Scientist: The target is a HIT domain-containing protein from the Patescibacteria group: MENCIFCKIVKKEIPCVKVYEDENFLAFLDIEPVMDGHLLIIPKEHVVWMQDAEDETISEIFKLSKKLMHAQKISLGCDYVVISVVGKDVPHFHVHLIPRLLNDKFSNWPTKKYQGEEANKIAEKISSAL

The starting minibinder has 80 residues: GDEDFGPAPFEEGFEYYKDLLYFLVPLLLAIFGDDDDDLYYEYFSYDPEENSLTLTFVFFNDDDDDDISNLITITFFNPR

A model of the two together, with the target as the first chain:
Amino acid sequence: MENCIFCKIVKKEIPCVKVYEDENFLAFLDIEPVMDGHLLIIPKEHVVWMQDAEDETISEIFKLSKKLMHAQKISLGCDYVVISVVGKDVPHFHVHLIPRLLNDKFSNWPTKKYQGEEANKIAEKISSAL
Amino acid sequence: GDEDFGPAPFEEGFEYYKDLLYFLVPLLLAIFGDDDDDLYYEYFSYDPEENSLTLTFVFFNDDDDDDISNLITITFFNPR
């Protein structure tokens, strides 16, 4: 829509580094990549949330993701690709494809830090169950 | 025990995403699953600080079952 940055990219009102385009989808490089080759895939139609998109749109964007993942692996030499769906920052359904190496320093797992007594309380719960 | 108290953060996050996951998991298995793959793992993790749910698939190479052939991680933020 008029205030959506991804809609402006689809309309070519804002430039992007395009990797793929068809009648329904556009894939382009993220301007602040996690890793080289970090892609965004968007439907050209404006939908805010994945669950608001047509089932066929959801199915096709993940099929396209598979094709682009293979292209990333071949061209960039990455070991795998992380698919991430984030709807918070830009209200336009988009899929991240983030190239990764098995031994890179970017964490594959979300982690937390224990605060205060948390670790001790958890340890006591586990020990008590022995 | 934990059964006597309110739901854990993971259960609350899962309920938010339940309908979406019900559609997505079979879809992703159909797209990324290989008929030749004998082994894959599927698991979920919830981060209460980020209010995010992560679905992870790990696929193994049929010819070498100690090698990961594909790792797919899908993270959802701000459940709706």

Where do they meet?

Colleague: The binder's first helix lies against target helix residues including I58, F62 and K66. Its third strand pairs with the target backbone at I83 and V85. All structures and outcomes here are computed, not measured.

Scientist: Each step modifies the best design so far. What does I31V+L71G+I72L do to the binder?

Colleague: I31 touches target F62, K63 and K66, while L71 and I72 meet target Y80 and I83, respectively. The modelled interaction gets much weaker, with no reliable pose. Valine shortens a helix contact and glycine may loosen the strand.

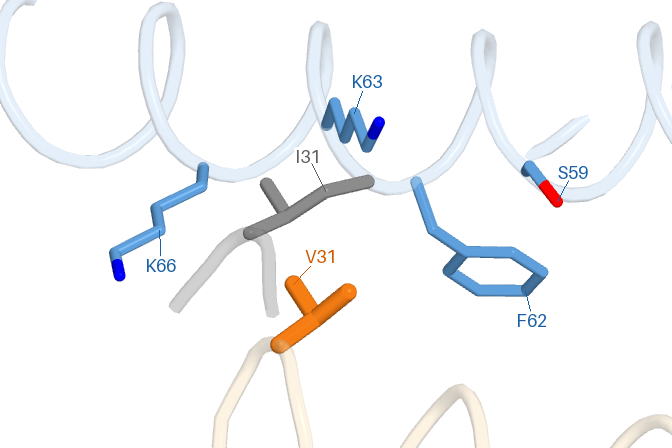
Binder I31V near target F62, K63 and K66, with the old side chain gray, the new one orange and target residues blue. In every panel, a dashed line is a polar contact in that particular model; the text counts only contacts that most of the models share.

Scientist: What about L24M+L27P+L71Q?

Colleague: L24 rests on target M50 and F62, L27 on target I58 and S59, and L71 on target Y80. This is predicted to be very harmful. The binder's placement becomes uncertain, though helix-breaking proline is a plausible culprit.

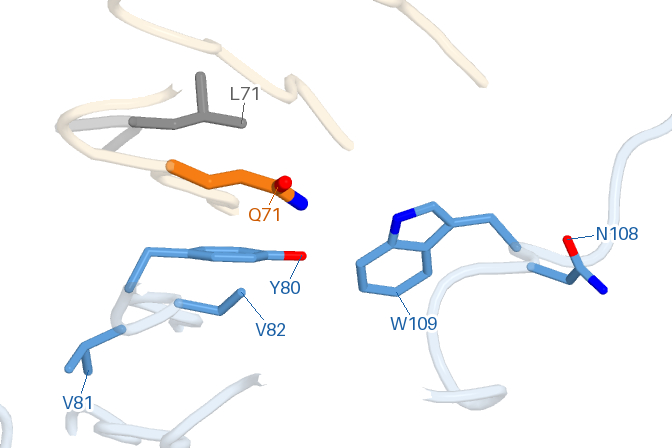
Binder L71Q near target Y80, V81 and V82.

Scientist: And L20S+L27A+L71I?

Colleague: These leucines cover target M50, I58 with S59, and Y80, respectively. The variant is far inferior by the score and has no dependable pose. Serine and alanine probably bury less nonpolar surface.

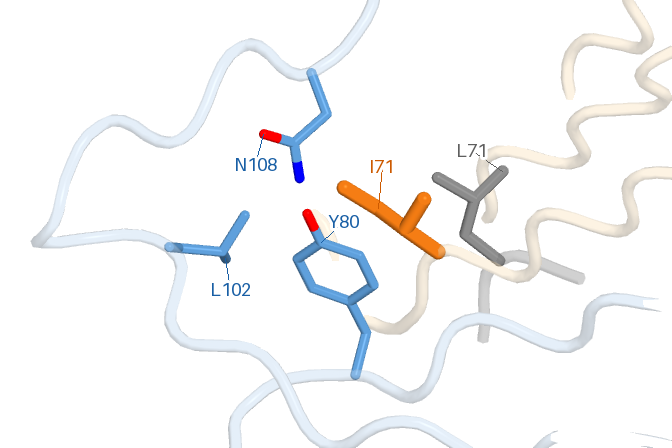
Binder L71I near target Y80, L102 and N108.

Scientist: How does L28K+N70Q+I74L fare?

Colleague: L28 touches target F62, N70 hydrogen-bonds to target K73, and I74 sits against target I83 and V85. The step is computed to be strongly unfavorable. New contacts are unclear, but lysine may bring a charge into a hydrophobic patch.

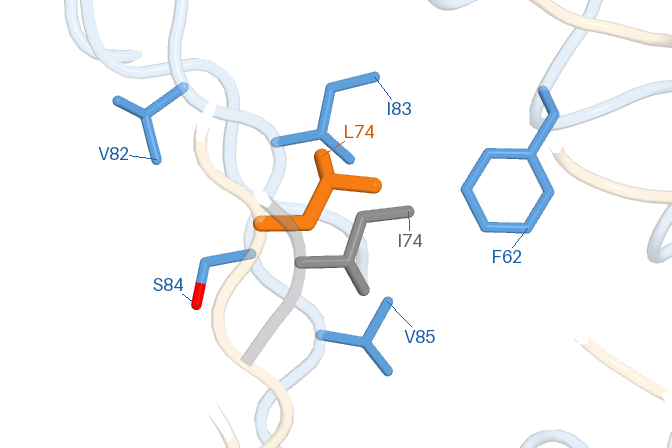
Binder I74L overlaid on the earlier pose, near target F62, I83 and V85.

Scientist: What does F23G do alone?

Colleague: F23 lies against target D55 and I58. Removing its ring is predicted to be highly deleterious, leaving no convincing pose. Glycine likely costs both packing and helix stability, and this swap cannot separate the two.

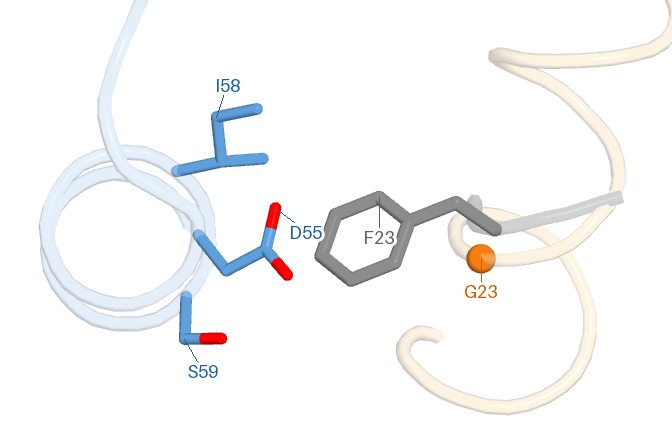
Binder F23G overlaid near target D55, I58 and S59.

Scientist: And D2K?

Colleague: D2 is in a loop with no consistent target contact. The swap is predicted to be roughly neutral and is not kept. Lysine finds no steady partner either, which probably explains why reversing the charge matters so little.

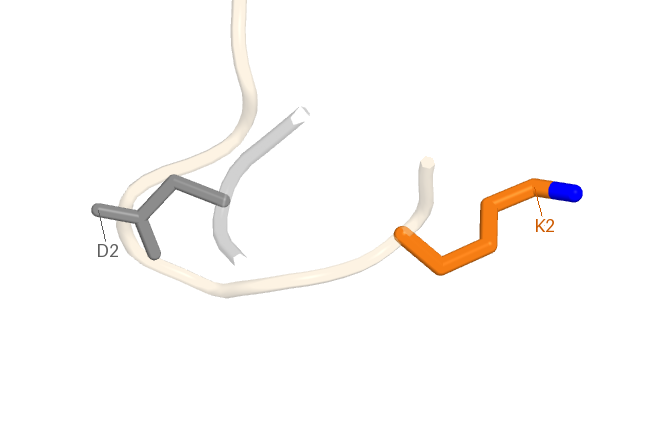
Binder D2K, with no target residue close enough to draw.

Scientist: What happens with F23W+F32L+R80L?

Colleague: F23 meets target D55 and I58, F32 meets target K66, M69 and I83, and R80 grazes target Q51. The modelled interaction weakens sharply. Without a trustworthy pose, I can only suggest that tryptophan crowds one site while leucine underfills that of F32.

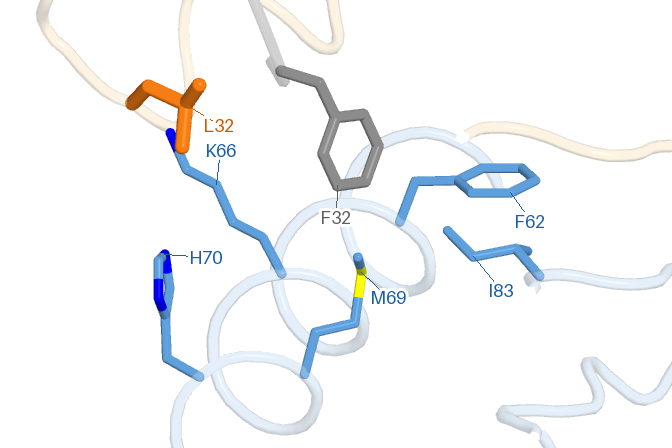
Binder F32L overlaid near target K66, M69 and I83.

Scientist: How about I72Q+T75W+N78Q?

Colleague: I72 contacts target I83, T75 pairs with the backbone of target V85, and N78 brushes target W49. This is inferior by the score, and the arrangement is uncertain. Added polarity at binder position 72 or bulk at 75 could disturb strand pairing.

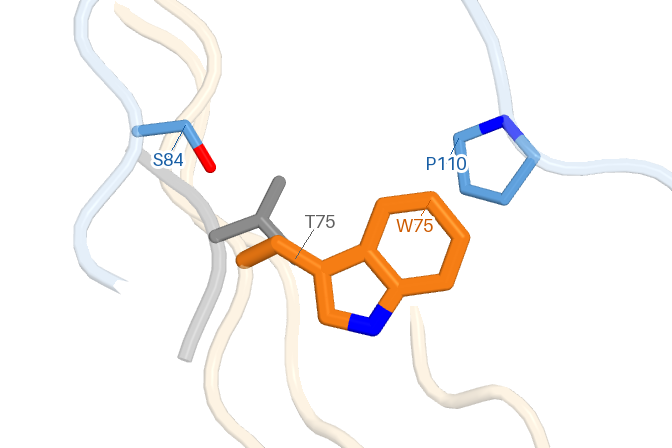
Binder T75W overlaid near target S84 and P110.

Scientist: And F23Y+L27I+I74R?

Colleague: F23 and L27 share target I58, while I74 touches target I83 and V85. The combination is predicted to be very harmful, with no credible placement. Arginine may be hard to accommodate among those nonpolar side chains.

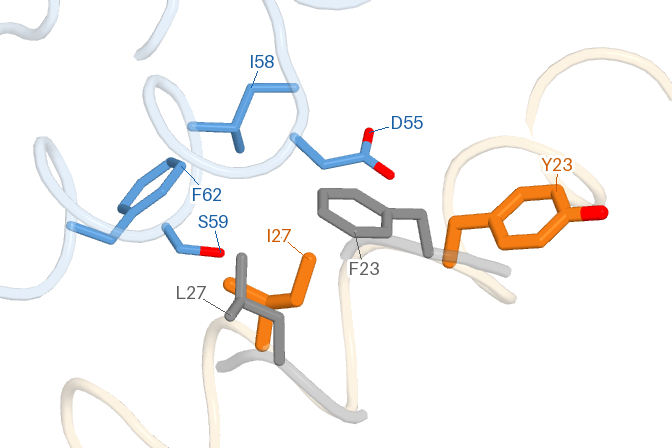
Binder F23Y+L27I overlaid near target D55, I58 and S59.

Scientist: What about L27H by itself?

Colleague: L27 nestles against target I58 and S59. Histidine is computed to be strongly unfavorable, and its contacts are unresolved. Its flat, polar ring probably substitutes poorly for leucine's hydrophobic branches.

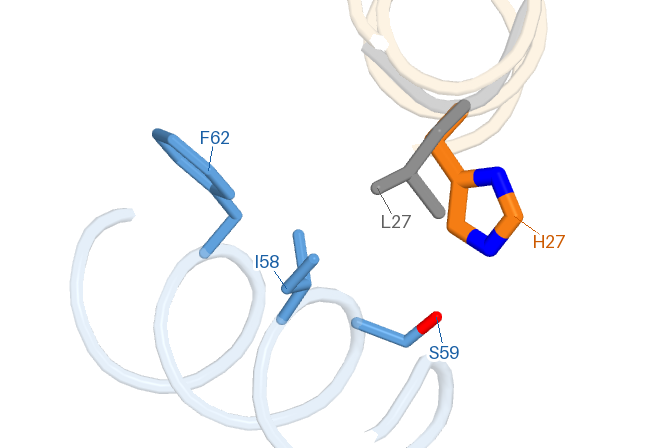
Binder L27H overlaid near target I58, S59 and F62.

Scientist: What comes of F23N+Y43M+I74Y?

Colleague: F23 covers target D55 and I58, Y43 skims target W109, and I74 meets target I83 and V85. The modelled interaction gets far weaker and no clear pose emerges. Asparagine gives up the aromatic surface, while tyrosine may crowd the strand.

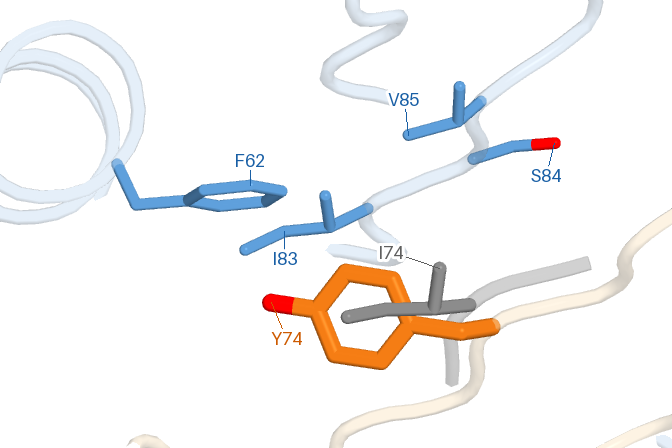
Binder I74Y overlaid near target F62, I83 and V85.

Scientist: And L28D+I31V+N78S?

Colleague: L28 and I31 both press on target F62, and N78 lightly touches target W49. The prediction is highly deleterious, without a reliable complex. Burying aspartate beside phenylalanine would be costly, although the other swaps may contribute.

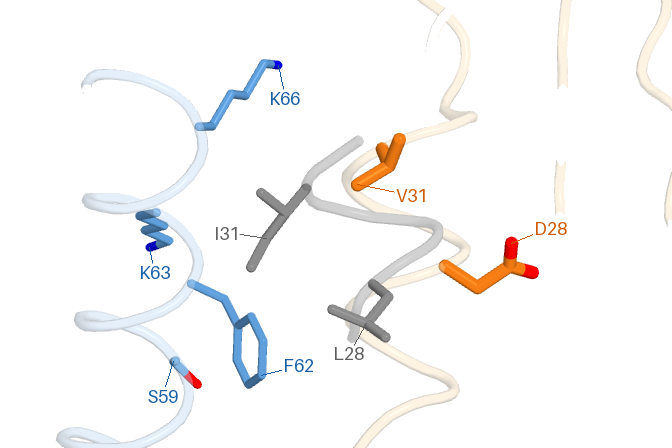
Binder L28D+I31V overlaid near target F62, K63 and K66.

Scientist: How does F23K+F32E+F77W do?

Colleague: F23 touches target D55 and I58, F32 target K66, M69 and I83, and F77 target V86. It is far inferior by the score, so the starting design stays. Placement is uncertain. Although opposite target charges lie near the new lysine and glutamate, they apparently cannot make up for lost packing.

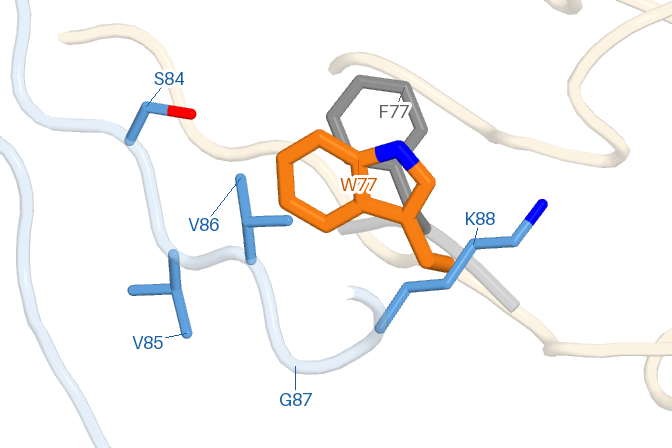
Binder F77W overlaid near target V86, G87 and K88.

Scientist: What about L71K+T73I+F77Y?

Colleague: L71 touches target Y80, T73 pairs with the backbone of target I83, and F77 rests on target V86. The modelled interaction gets stronger, making this the best design so far. K71 touches target Y80 and V82 and forms backbone hydrogen bonds with target V81 and I83. I73 adds packing against target V82 and a backbone bond to target V85. Y77 also reaches target W49 and K88. Longer strand pairing and broader packing probably help, but no single swap can take the credit.

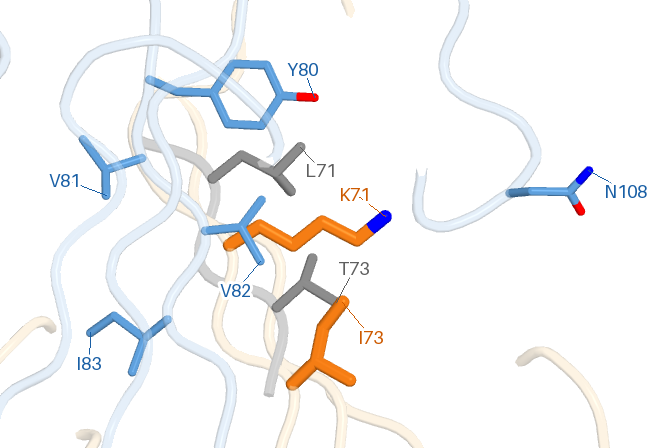
Binder L71K+T73I near target Y80, V81, V82 and I83.

Scientist: From there, what does L24I+F32P+K71S do?

Colleague: L24 touches target F62, F32 spans target F62, K66, M69 and I83, and K71 lies along target Y80 to I83. This is predicted to be very harmful, with no dependable pose. Proline removes a well-packed ring and may distort the helix.

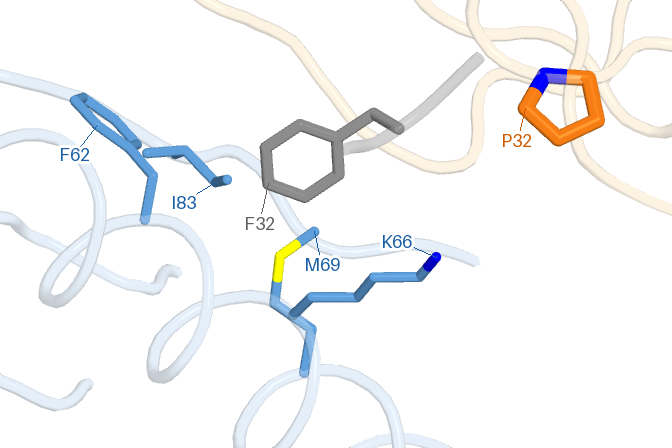
Binder F32P overlaid near target F62, K66, M69 and I83.

Scientist: And N70V?

Colleague: N70 contacts target M69 and hydrogen-bonds to target K73. The swap is predicted to be beneficial and is carried forward. Valine sits against target M69 and I83, and binder S69 gains a hydrogen bond to target K73, though binder K71 loses its packing with target Y80 and V82. A nonpolar, strand-favoring side chain likely suits this spot better than an amide.

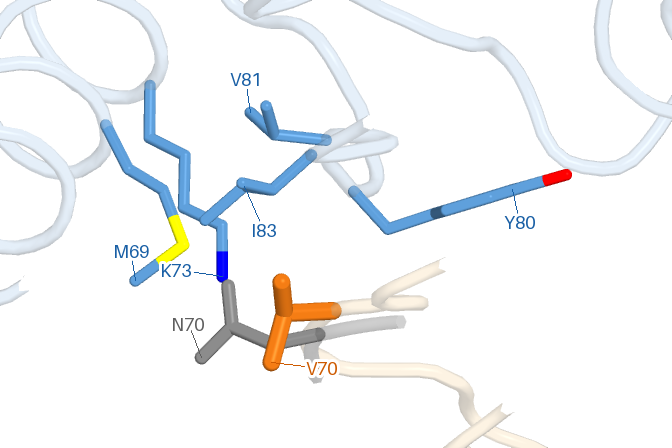
Binder N70V near target M69, K73 and I83.

Scientist: How about L20P+L24F+Y77W?

Colleague: L20 now touches target Q51, L24 target F62, and Y77 target W49, V86 and K88. The step is computed to be strongly unfavorable, and the new contacts are unclear. Proline may kink the helix, and the larger rings may fit poorly.

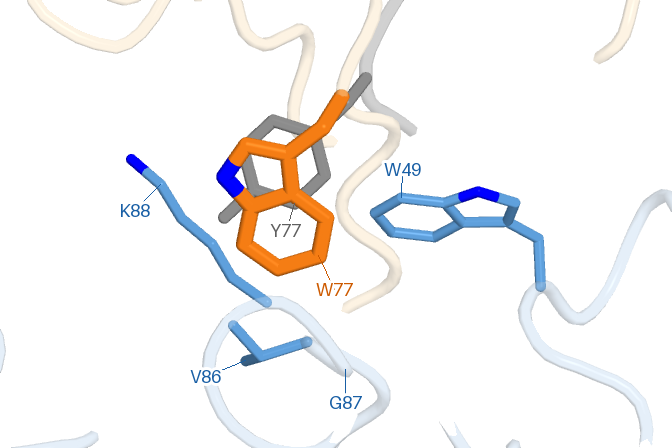
Binder Y77W overlaid near target W49, V86 and K88.

Scientist: And D38I+L53I+S69F?

Colleague: D38 and L53 have no regular target partners, while S69 hydrogen-bonds to target K73. The variant is superior by the score and is kept. F69 lies against target M69 and pairs with the backbone of target V81. Binder F32 loses contact with target F62, and binder I74 with target M50. Extended pairing may explain the gain, but the two new isoleucines, still without steady target contacts, could act through the fold.

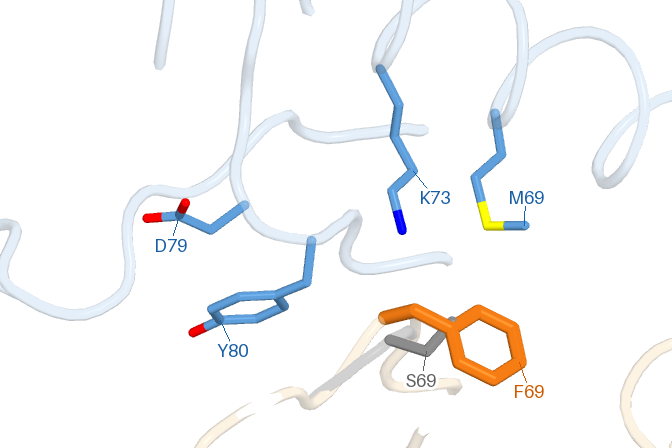
Binder S69F near target M69, K73, D79 and Y80.

Scientist: Which design is best overall?

Colleague: It carries D38I+L53I+S69F+N70V+L71K+T73I+F77Y, is far superior to the start by the score, and has a confidently predicted interface: GDEDFGPAPFEEGFEYYKDLLYFLVPLLLAIFGDDDDILYYEYFSYDPEENSITLTFVFFNDDDDDDIFVKIIITFYNPR

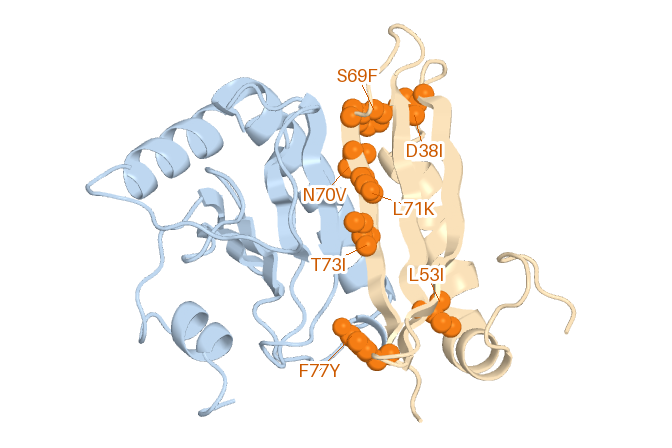
The final complex, with the target pale blue, the binder pale orange and changed side chains as orange spheres.

Scientist: So what does this target want from a binder?

Colleague: The predictions favor a hydrophobic helix face beside a paired strand. Binder F23, L24, L27, L28, I31 and F32 cover the target surface around I58, F62 and M69, with single swaps supporting the ring at 23 and leucine at 27.

On the strand, they favor backbone pairing from binder positions 69, 71, 73 and 75 to target V81, I83 and V85. Nonpolar side chains at binder positions 69, 70, 73 and 74 and aromatics at 76 and 77 supply the packing, though N70V is the only gain isolated. Around this core, binder D34 and E50 form salt bridges with target K66 and K88, and binder Y17 hydrogen-bonds to target Q51.

Mostly through combined swaps, the predictions argue against proline in the helix, trimming its hydrophobic face, and putting charges into the nonpolar core.